# Reading an acidic, greasy groove: nanobody mutations against an RsbRD N-terminal domain

The target is the bacterial RsbT co-antagonist protein RsbRD N-terminal domain-containing protein, and the site poses a mixed chemical problem. Its helices offer nonpolar side chains (P74, A78, P79, L148, L149, L153) set among acidic ones (D82, E145, D152), with D73 on a nearby loop and a lone basic residue, R156. A binder has to cover grease without burying charge badly.

Nothing here was measured in a lab: the structures are computed, and each effect is called from a structure prediction model's score for the interface.

Target sequence: MTGAGVGSAQLTGALAARKDAIVRAWLARTLETYPEGTARFLDKERDPFRNPVGQGLKEALPALFDELLGAMDPGRLAPLLDGIVRIRAVQDFSPSQAVAFVFLLKQVIRHELRRPPHPALSPSGGEDEGEGAMDLGALDGRIDEMALLAFDLFMRCREQMFTIKADEARRRTSLLERMQERS

The binder is a nanobody, numbered sequentially along its chain.

Starting nanobody: QVQLQESGGGLVQAGGSLRLSCAASGRTSSGSIMGWFRQAPGKEREFVAAIIGDGDLTYDADSVKGRFAISRDNAKNTVYLQMNSLKPEDTAVYYCAAGRSFLKRQRPSGYAYWGQGTQVTVSS

Structure prediction before any mutation:
């Protein structure tokens, strides 16, 4: 009897089979963090030159989902998350607003797992309903890790912006001092 | 399957500088977190610095903040530790490491691959 590990492999397979639906729902929920007119533009404008933000989201979210089911490689996660949170850092989002989209994936996954891929009612997951919660707990831990990485990337961008502003202030002060000395 | 080789250690006077290098070979660890740790005699291995991705995200231990800087050259698959304003307390064997755990990035247990170490000695 080789039941150990089978539930984990079945969960990963079930999520992979639902990838398009999950990513589509995740994108929709992520866009809801913007004003309605902005969300509609980000969703509908397909020209990457006119809508680099919307295109970036549509590319990053599927790749982030692949990492969730795969290696969770920080070096692959970091540039994907940075592409999203860097934009939010310059758009005056708070840290929590900038990274909240990562946590939305928890609800999206749970909603999609409650829907069978086929209209025929799936039998209950009888033998691993308790064990399915533990596998979802591991996925929640991965999503939490993604969110923490996104937070650090967001704060790094904010710190870089602060440094640029401080350098500009010093240059302006030095110029004023030289102008006063000449008079 | 990742092999790490440190270089650049040696003897230096207090206040001086050194640059350590860590060349990675074997299977690429392009997605890995790269870290530097150090171990003084009779002490546990302690975190020094870590770098994620192309270098946009770095972490430094409080004891070296402002004096040490980690960096990466992805074309050479090499990670560096620039050490300035060295103190006798920085004397240790320095180890390069590669791992995948973001949450354990400051702990040895977060790293699966380790170099052999390079000695740094700071004389007063």
């Amino acid at each position: 009897m080789t039941g150990a590990g089978v539930g984990s492999a079945q969960l990963t397979g079930a999520l992979a089979a639902r990838k398009d639906a999950i990513v589509r729902a995740w994108l929709a929920r992520t866009l809801e963090t913007y004003p309605e007119g902005t969300a509609r533009f980000l969703d509908k404008e397909r020209d990457p030159f006119r809508n680099p933000v919307g295109q970036g989201l549509k590319e990053a979210l599927p790749a982030l989902f692949d990492e969730l089911l795969g290696a969770m490689d920080p070096g692959r996660l970091a540039p994907l998350l940075d592409g999203i949170v860097r934009i939010r850092a310059v758009q005056d989002f708070s840290p929590s607003q900038a990274v909240a989209f990562v946590f939305l994936l928890k609800q999206v996954i749970r909603h999609e797992l409650r829907r069978p891929p086929h209209p025929a009612l799936s039998p209950s997951g009888g033998e691993d309903e308790g064990e399915g919660a533990m596998d979802l707990g591991a996925l929640d831990g991965r999503i939490d890790e993604m969110a923490l990485l996104a937070f650090d990337l967001f704060m790094r961008c904010r710190e870089q912006m602060f440094t640029i502003k401080a350098d500009e202030a010093r240059r302006r002060t030095s110029l004023l001092e030289r102008m006063q000395e000449r008079s | 399957q990742v092999q790490l080789q440190e270089s650049g250690g040696g003897l230096v006077q207090a206040g001086g500088s050194l640059r350590l290098s860590c060349a990675a070979s074997g299977r690429t660890s392009s997605g890995s977190i790269m870290g530097w740790f150090r171990q003084a005699p009779g002490k546990e291995r302690e975190f020094v610095a870590a770098i994620i991705g192309d270098g946009d995200l770095t972490y430094d231990a409080d004891s070296v903040k402002g004096r040490f800087a980690i960096s990466r050259d992805n074309a050479k698959n090499t990670v560096y530790l620039q050490m300035n304003s060295l103190k006798p307390e920085d004397t240790a064997v320095y180890y390069c490491a590669a791992g995948r755990s973001f949450l354990k990035r400051q702990r040895p247990s977060g790293y699966a691959y380790w170099g052999q170490g390079t000695q740094v000695t700071v004389s007063s």

In the starting model, CDR1 and CDR2 place I33 and I52 on the target's P74, while L57 and Y59 cover the area around D152. In CDR3, F102 and L103 lie along the helix carrying E145, L148 and L149, and R100 and R105 form salt bridges with D73 and D152. This is the first baseline. A variant replaces the baseline only when it scores above it.

## L103Y

The mutation is L to Y at position 103, in CDR3, and the variant scores below the baseline. L103 rests against the target's E145. The model can't place Y103 reliably, so its new contacts are unknown. A plausible reason is that the larger, more polar ring doesn't fit the space that leucine filled. The baseline stays.

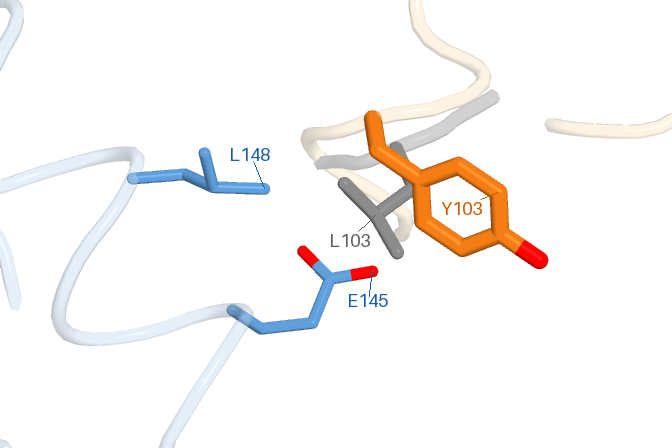
L103Y beside target residues E145 and L148, with the old side chain in gray, the new one in orange and the target in blue. These views use one predicted model apiece and draw its polar contacts as dashes; only those that persist from model to model count as bonds in the text.

## G53L

In CDR2, G53 becomes L, and the predicted affinity hardly moves. G53 only grazes the target's G75, and L53 holds no lasting contact of its own. Around it, the contacts reshuffle: S32 gains an H-bond to D73 and D54 touches G75, while G31 loses its backbone H-bond with G75 and R100 its salt bridge with D73. D56 also moves away from the like-charged D82. These gains and losses may roughly cancel. The baseline is unchanged.

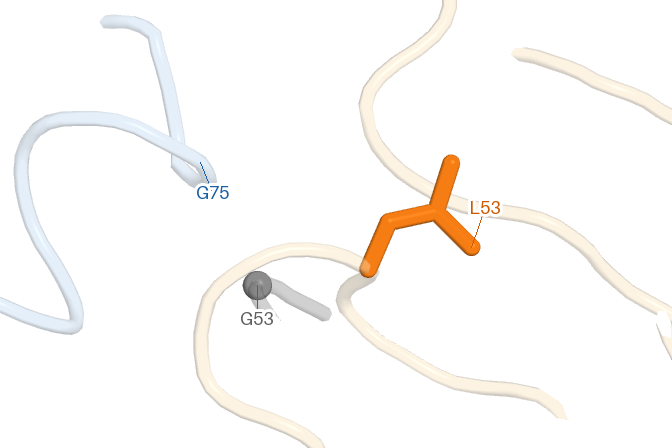
G53L in CDR2, near target residue G75.

## G53R and F102V

This variant pairs G to R at position 53 with F to V at position 102, and it is expected to reduce affinity by a large margin. In the baseline, F102 covers E145, L148 and L149 of the target, and its backbone makes an H-bond to E145. Neither new side chain is placed reliably. Valine is much smaller than phenylalanine and would probably cover less of that nonpolar surface, but the two mutations came together, so the loss can't be assigned to either. The baseline is kept.

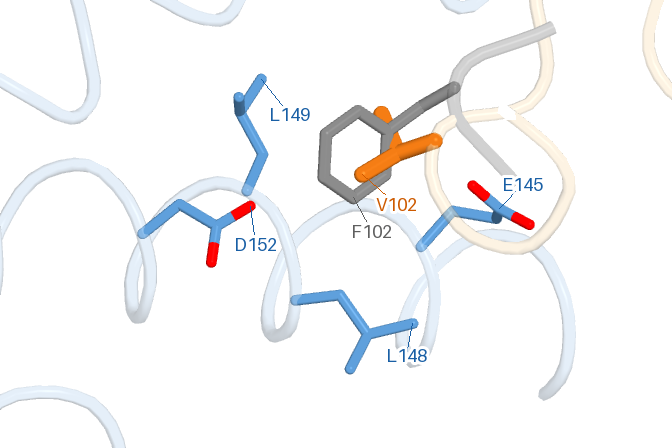
F102V in CDR3, near target residues E145, L148, L149 and D152.

## D56L

At position 56 in CDR2, D becomes L, and the modelled interaction gets stronger. D56 sits close to the target's D82, negative near negative. L56 instead packs against A78, P79 and D82, and its backbone makes an H-bond to R156. The likely reason is that leucine removes a repulsion and adds nonpolar contact in one step. This variant becomes the new baseline, so L56 is carried forward.

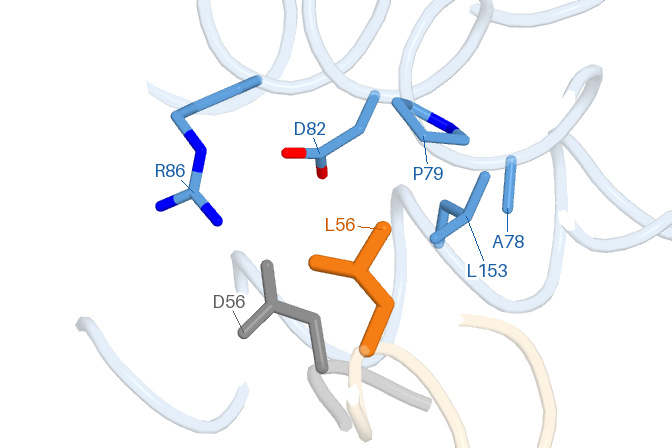
D56L in CDR2, near target residues A78, P79, D82, R86 and L153.

## S32E and L57T

Here S32 in CDR1 becomes E and L57 in CDR2 becomes T. Together they are predicted to impair binding. L57 lies against the target's D152 and L153, whereas T57 reaches only L153. S32 has no lasting contact in this baseline, and E32 merely brushes G75. The smaller, more polar threonine probably gives up useful nonpolar contact, though a second acid near an acidic site could also contribute. The pair doesn't separate these effects, and the baseline stands.

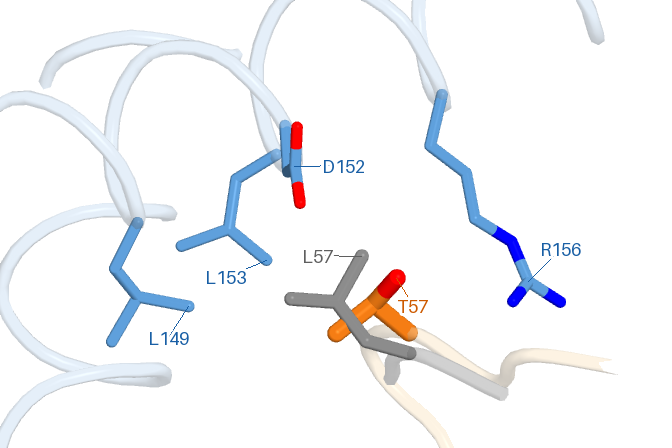
L57T in CDR2, near target residues L149, D152, L153 and R156.

## Y59H

Changing Y to H at position 59, in CDR2, gives a variant that scores below the baseline. Y59 both packs against the target's D152 and makes an H-bond to it. H59 keeps no lasting contact at all. The smaller ring seems unable to replace tyrosine's combination of aromatic surface and hydroxyl. Y59 remains in the baseline.

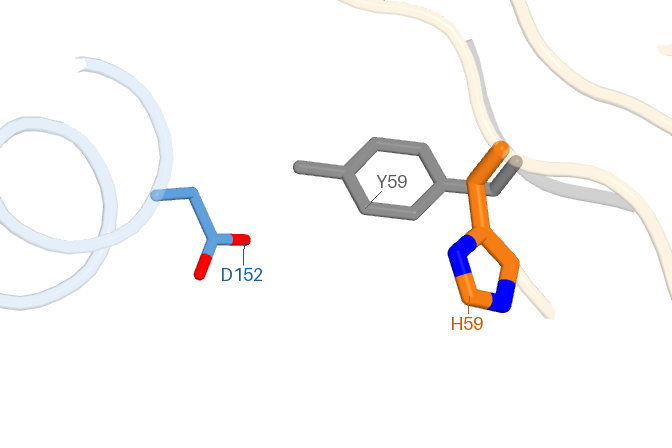
Y59H in CDR2, near target residue D152.

## I52Q

The mutation puts Q in place of I at position 52, in CDR2, and the modelled interaction becomes much weaker. I52 packs against the target's P74, a nonpolar pairing. The model doesn't settle on a position for Q52. Glutamine is similar in size but polar, so the likely cost is putting an amide where a greasy side chain is favored. I52 is retained.

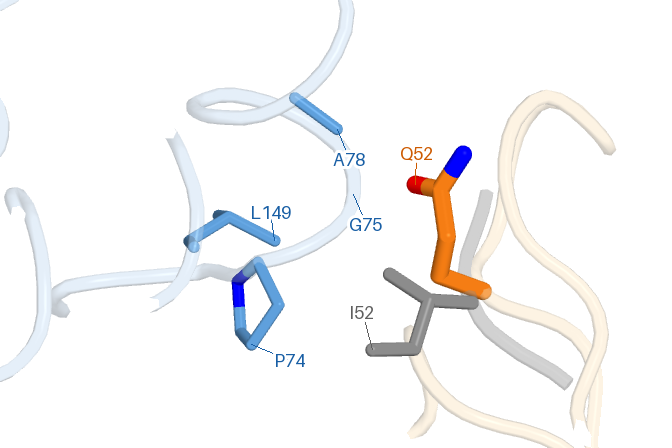
I52Q in CDR2, near target residues P74, G75, A78 and L149.

## F102L

Position 102 in CDR3 goes from F to L, this time alone, and the change is predicted to weaken binding. In the current baseline, F102 covers the target's L148, L149 and D152. L102 still covers the two leucines but loses D152. Both side chains are nonpolar, so the difference probably lies in phenylalanine's larger, aromatic surface. The baseline keeps F102.

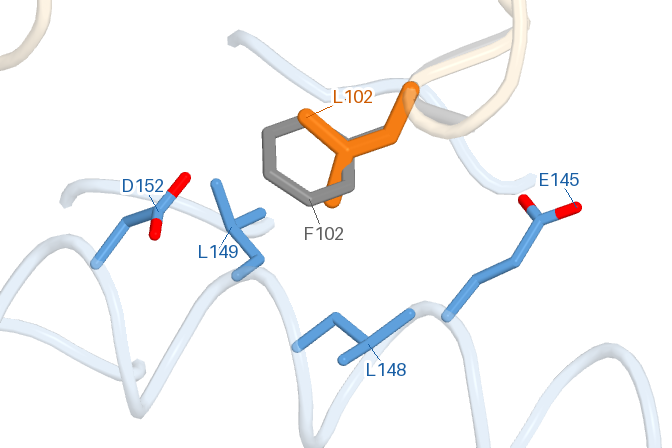
F102L in CDR3, near target residues E145, L148, L149 and D152.

## Y59R and R105H

Two residues that meet the target's D152 change at once: Y59 to R and R105 to H. The variant is expected to reduce affinity. R59 does form a salt bridge with D152, but Y59's packing and H-bond are gone, H105 holds no lasting contact, and R100 loses its salt bridge with D73. One new charge pair may simply not repay those losses. Which mutation costs more is unresolved, and neither is carried forward.

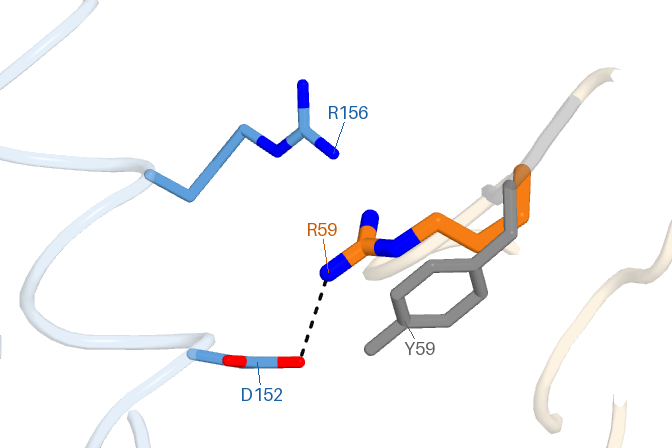
Y59R in CDR2, near target residues D152 and R156.

## Y59K and F102H

Y to K at position 59 joins F to H at position 102, and the pair scores below the baseline. K59 has no lasting contact, despite its positive charge and the acidic D152 nearby. H102 packs against L149 and D152 and makes an H-bond to D152, but it no longer covers L148. The trade appears to swap nonpolar coverage for polarity, though the two effects can't be separated here. The baseline is unchanged.

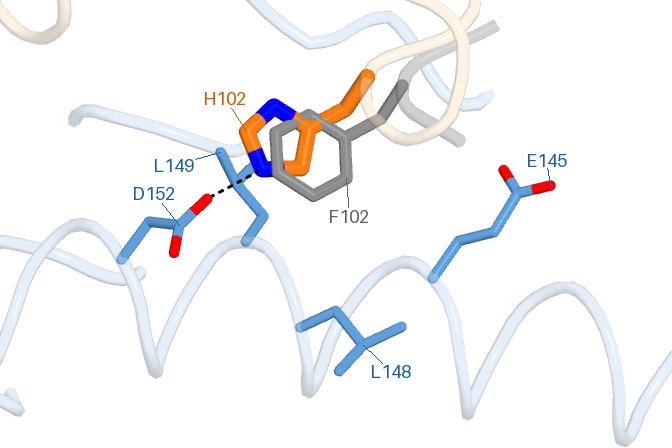
F102H in CDR3, near target residues E145, L148, L149 and D152.

## I33Y

In CDR1, I33 becomes Y, and this is predicted to impair binding. Both side chains pack against the target's P74, so the listed contacts don't explain the drop. Tyrosine's extra bulk may be hard to accommodate, but that is only a guess. I33 stays in the baseline.

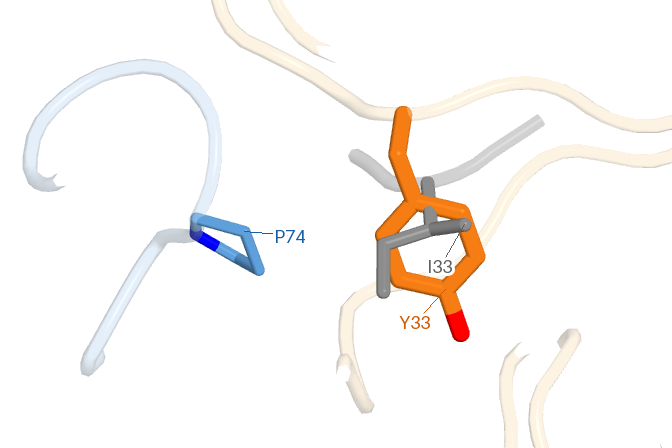
I33Y in CDR1, near target residue P74.

## I33V and R100K

This variant combines I to V at position 33 in CDR1 with R to K at position 100 in CDR3, and it is expected to enhance affinity. V33 still packs against the target's P74. R100's salt bridge with D73 disappears, and K100 only grazes P74. Meanwhile, F102 now reaches P74 as well. That added nonpolar contact may outweigh the lost charge pair, but neither mutation can be credited alone. Both are carried forward in the new baseline.

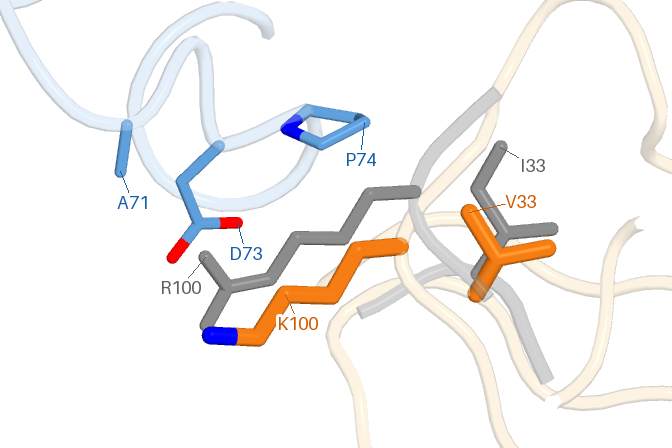
I33V and R100K, near target residues A71, D73 and P74.

## A112D

Near the end of CDR3, A112 becomes D, and the score is essentially level with the baseline. Neither side chain keeps contact with the target. The new negative charge probably sits too far away to matter much. The baseline keeps A112.

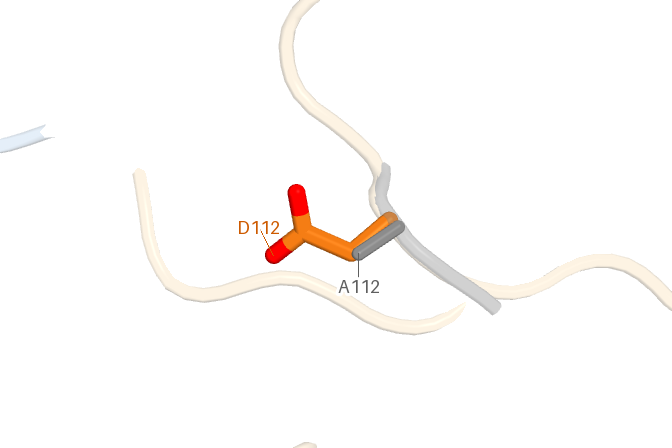
A112D in CDR3, with no target residue close enough to be drawn.

## G53A

G53 in CDR2 changes again, now to A, with no meaningful shift in predicted affinity. G53 only grazes the target's G75, while A53 lightly touches P74, G75, A78 and P79. One methyl group is a small addition, and these contacts are probably too slight to count. G53 stays.

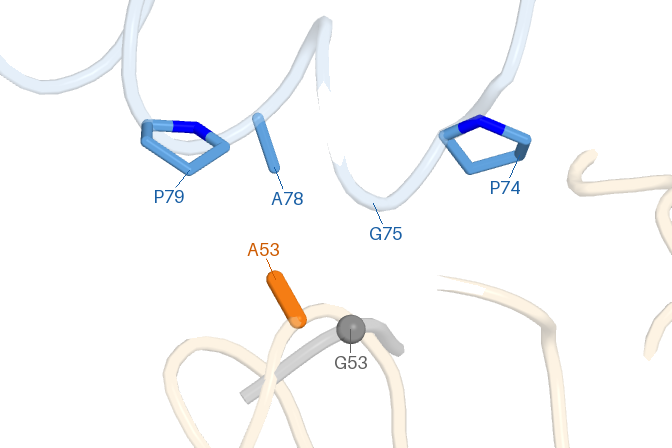
G53A in CDR2, near target residues P74, G75, A78 and P79.

## R107K

At position 107 in CDR3, R becomes K, and the variant scores above the baseline. Neither side chain has a lasting contact with the target, and both are positively charged. The contacts offer no explanation for the gain, so it teaches little about the site. K107 is carried forward.

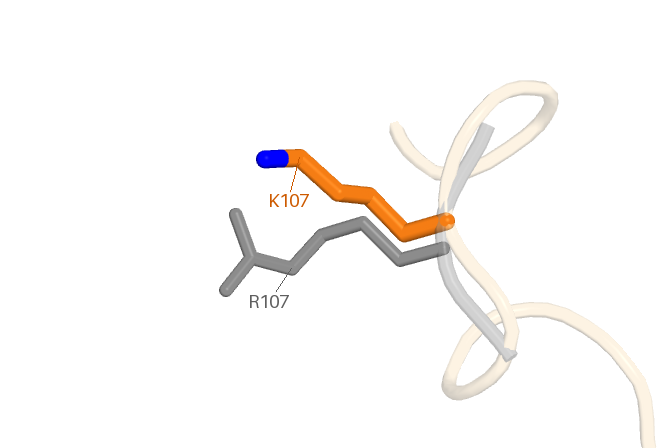
R107K in CDR3, with no target residue close enough to be drawn.

## The best design

The R107K variant is the overall best. It differs from the starting nanobody by I33V, D56L, R100K and R107K, and its predicted binding is far better, though the model is only moderately confident in the interface.

Best design: QVQLQESGGGLVQAGGSLRLSCAASGRTSSGSVMGWFRQAPGKEREFVAAIIGDGLLTYDADSVKGRFAISRDNAKNTVYLQMNSLKPEDTAVYYCAAGKSFLKRQKPSGYAYWGQGTQVTVSS

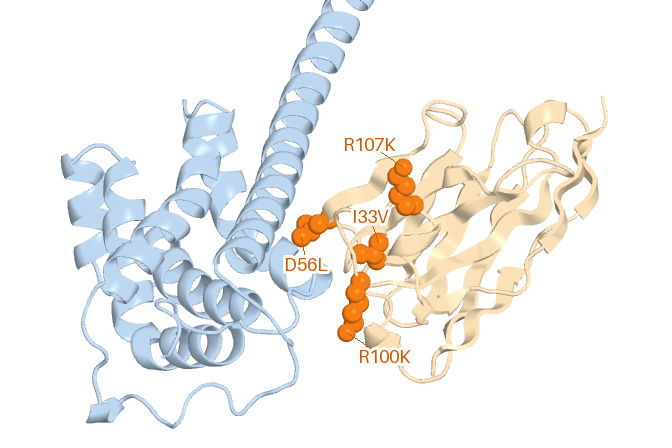
The whole complex, with the target in pale blue, the nanobody in pale orange and the changed side chains as orange spheres.

## What this target wants from a binder

The predictions favor nonpolar side chains over the target's greasy patches. Position 52 needs one against P74, and the polar Q52 is among the costliest changes. Position 33 also meets P74: isoleucine and valine both serve there, while tyrosine does worse. At position 56, leucine suits the A78 and P79 surface better than an aspartate facing D82.

Position 102 favors a large aromatic side chain across L148 and L149. Leucine alone is worse, and valine and histidine appear only in weaker pairs. Leucine is also the better choice at position 103, beside E145, and probably at position 57, where threonine was tested only alongside S32E.

Around D152, tyrosine at position 59 is favored for packing and H-bonding together. Histidine loses both, and arginine and lysine fare no better in their pairs, so positive charge alone doesn't seem to be enough. R105 supplies a salt bridge to the same aspartate and looks worth keeping, though its only replacement came with Y59R. The salt bridge from R100 to D73 seems dispensable, since the best design lacks it.

Position 53 tolerates alanine or leucine with little change. The main things to avoid are acidic side chains facing D82, polar replacements on P74, and trading broad nonpolar contact for a single charge pair.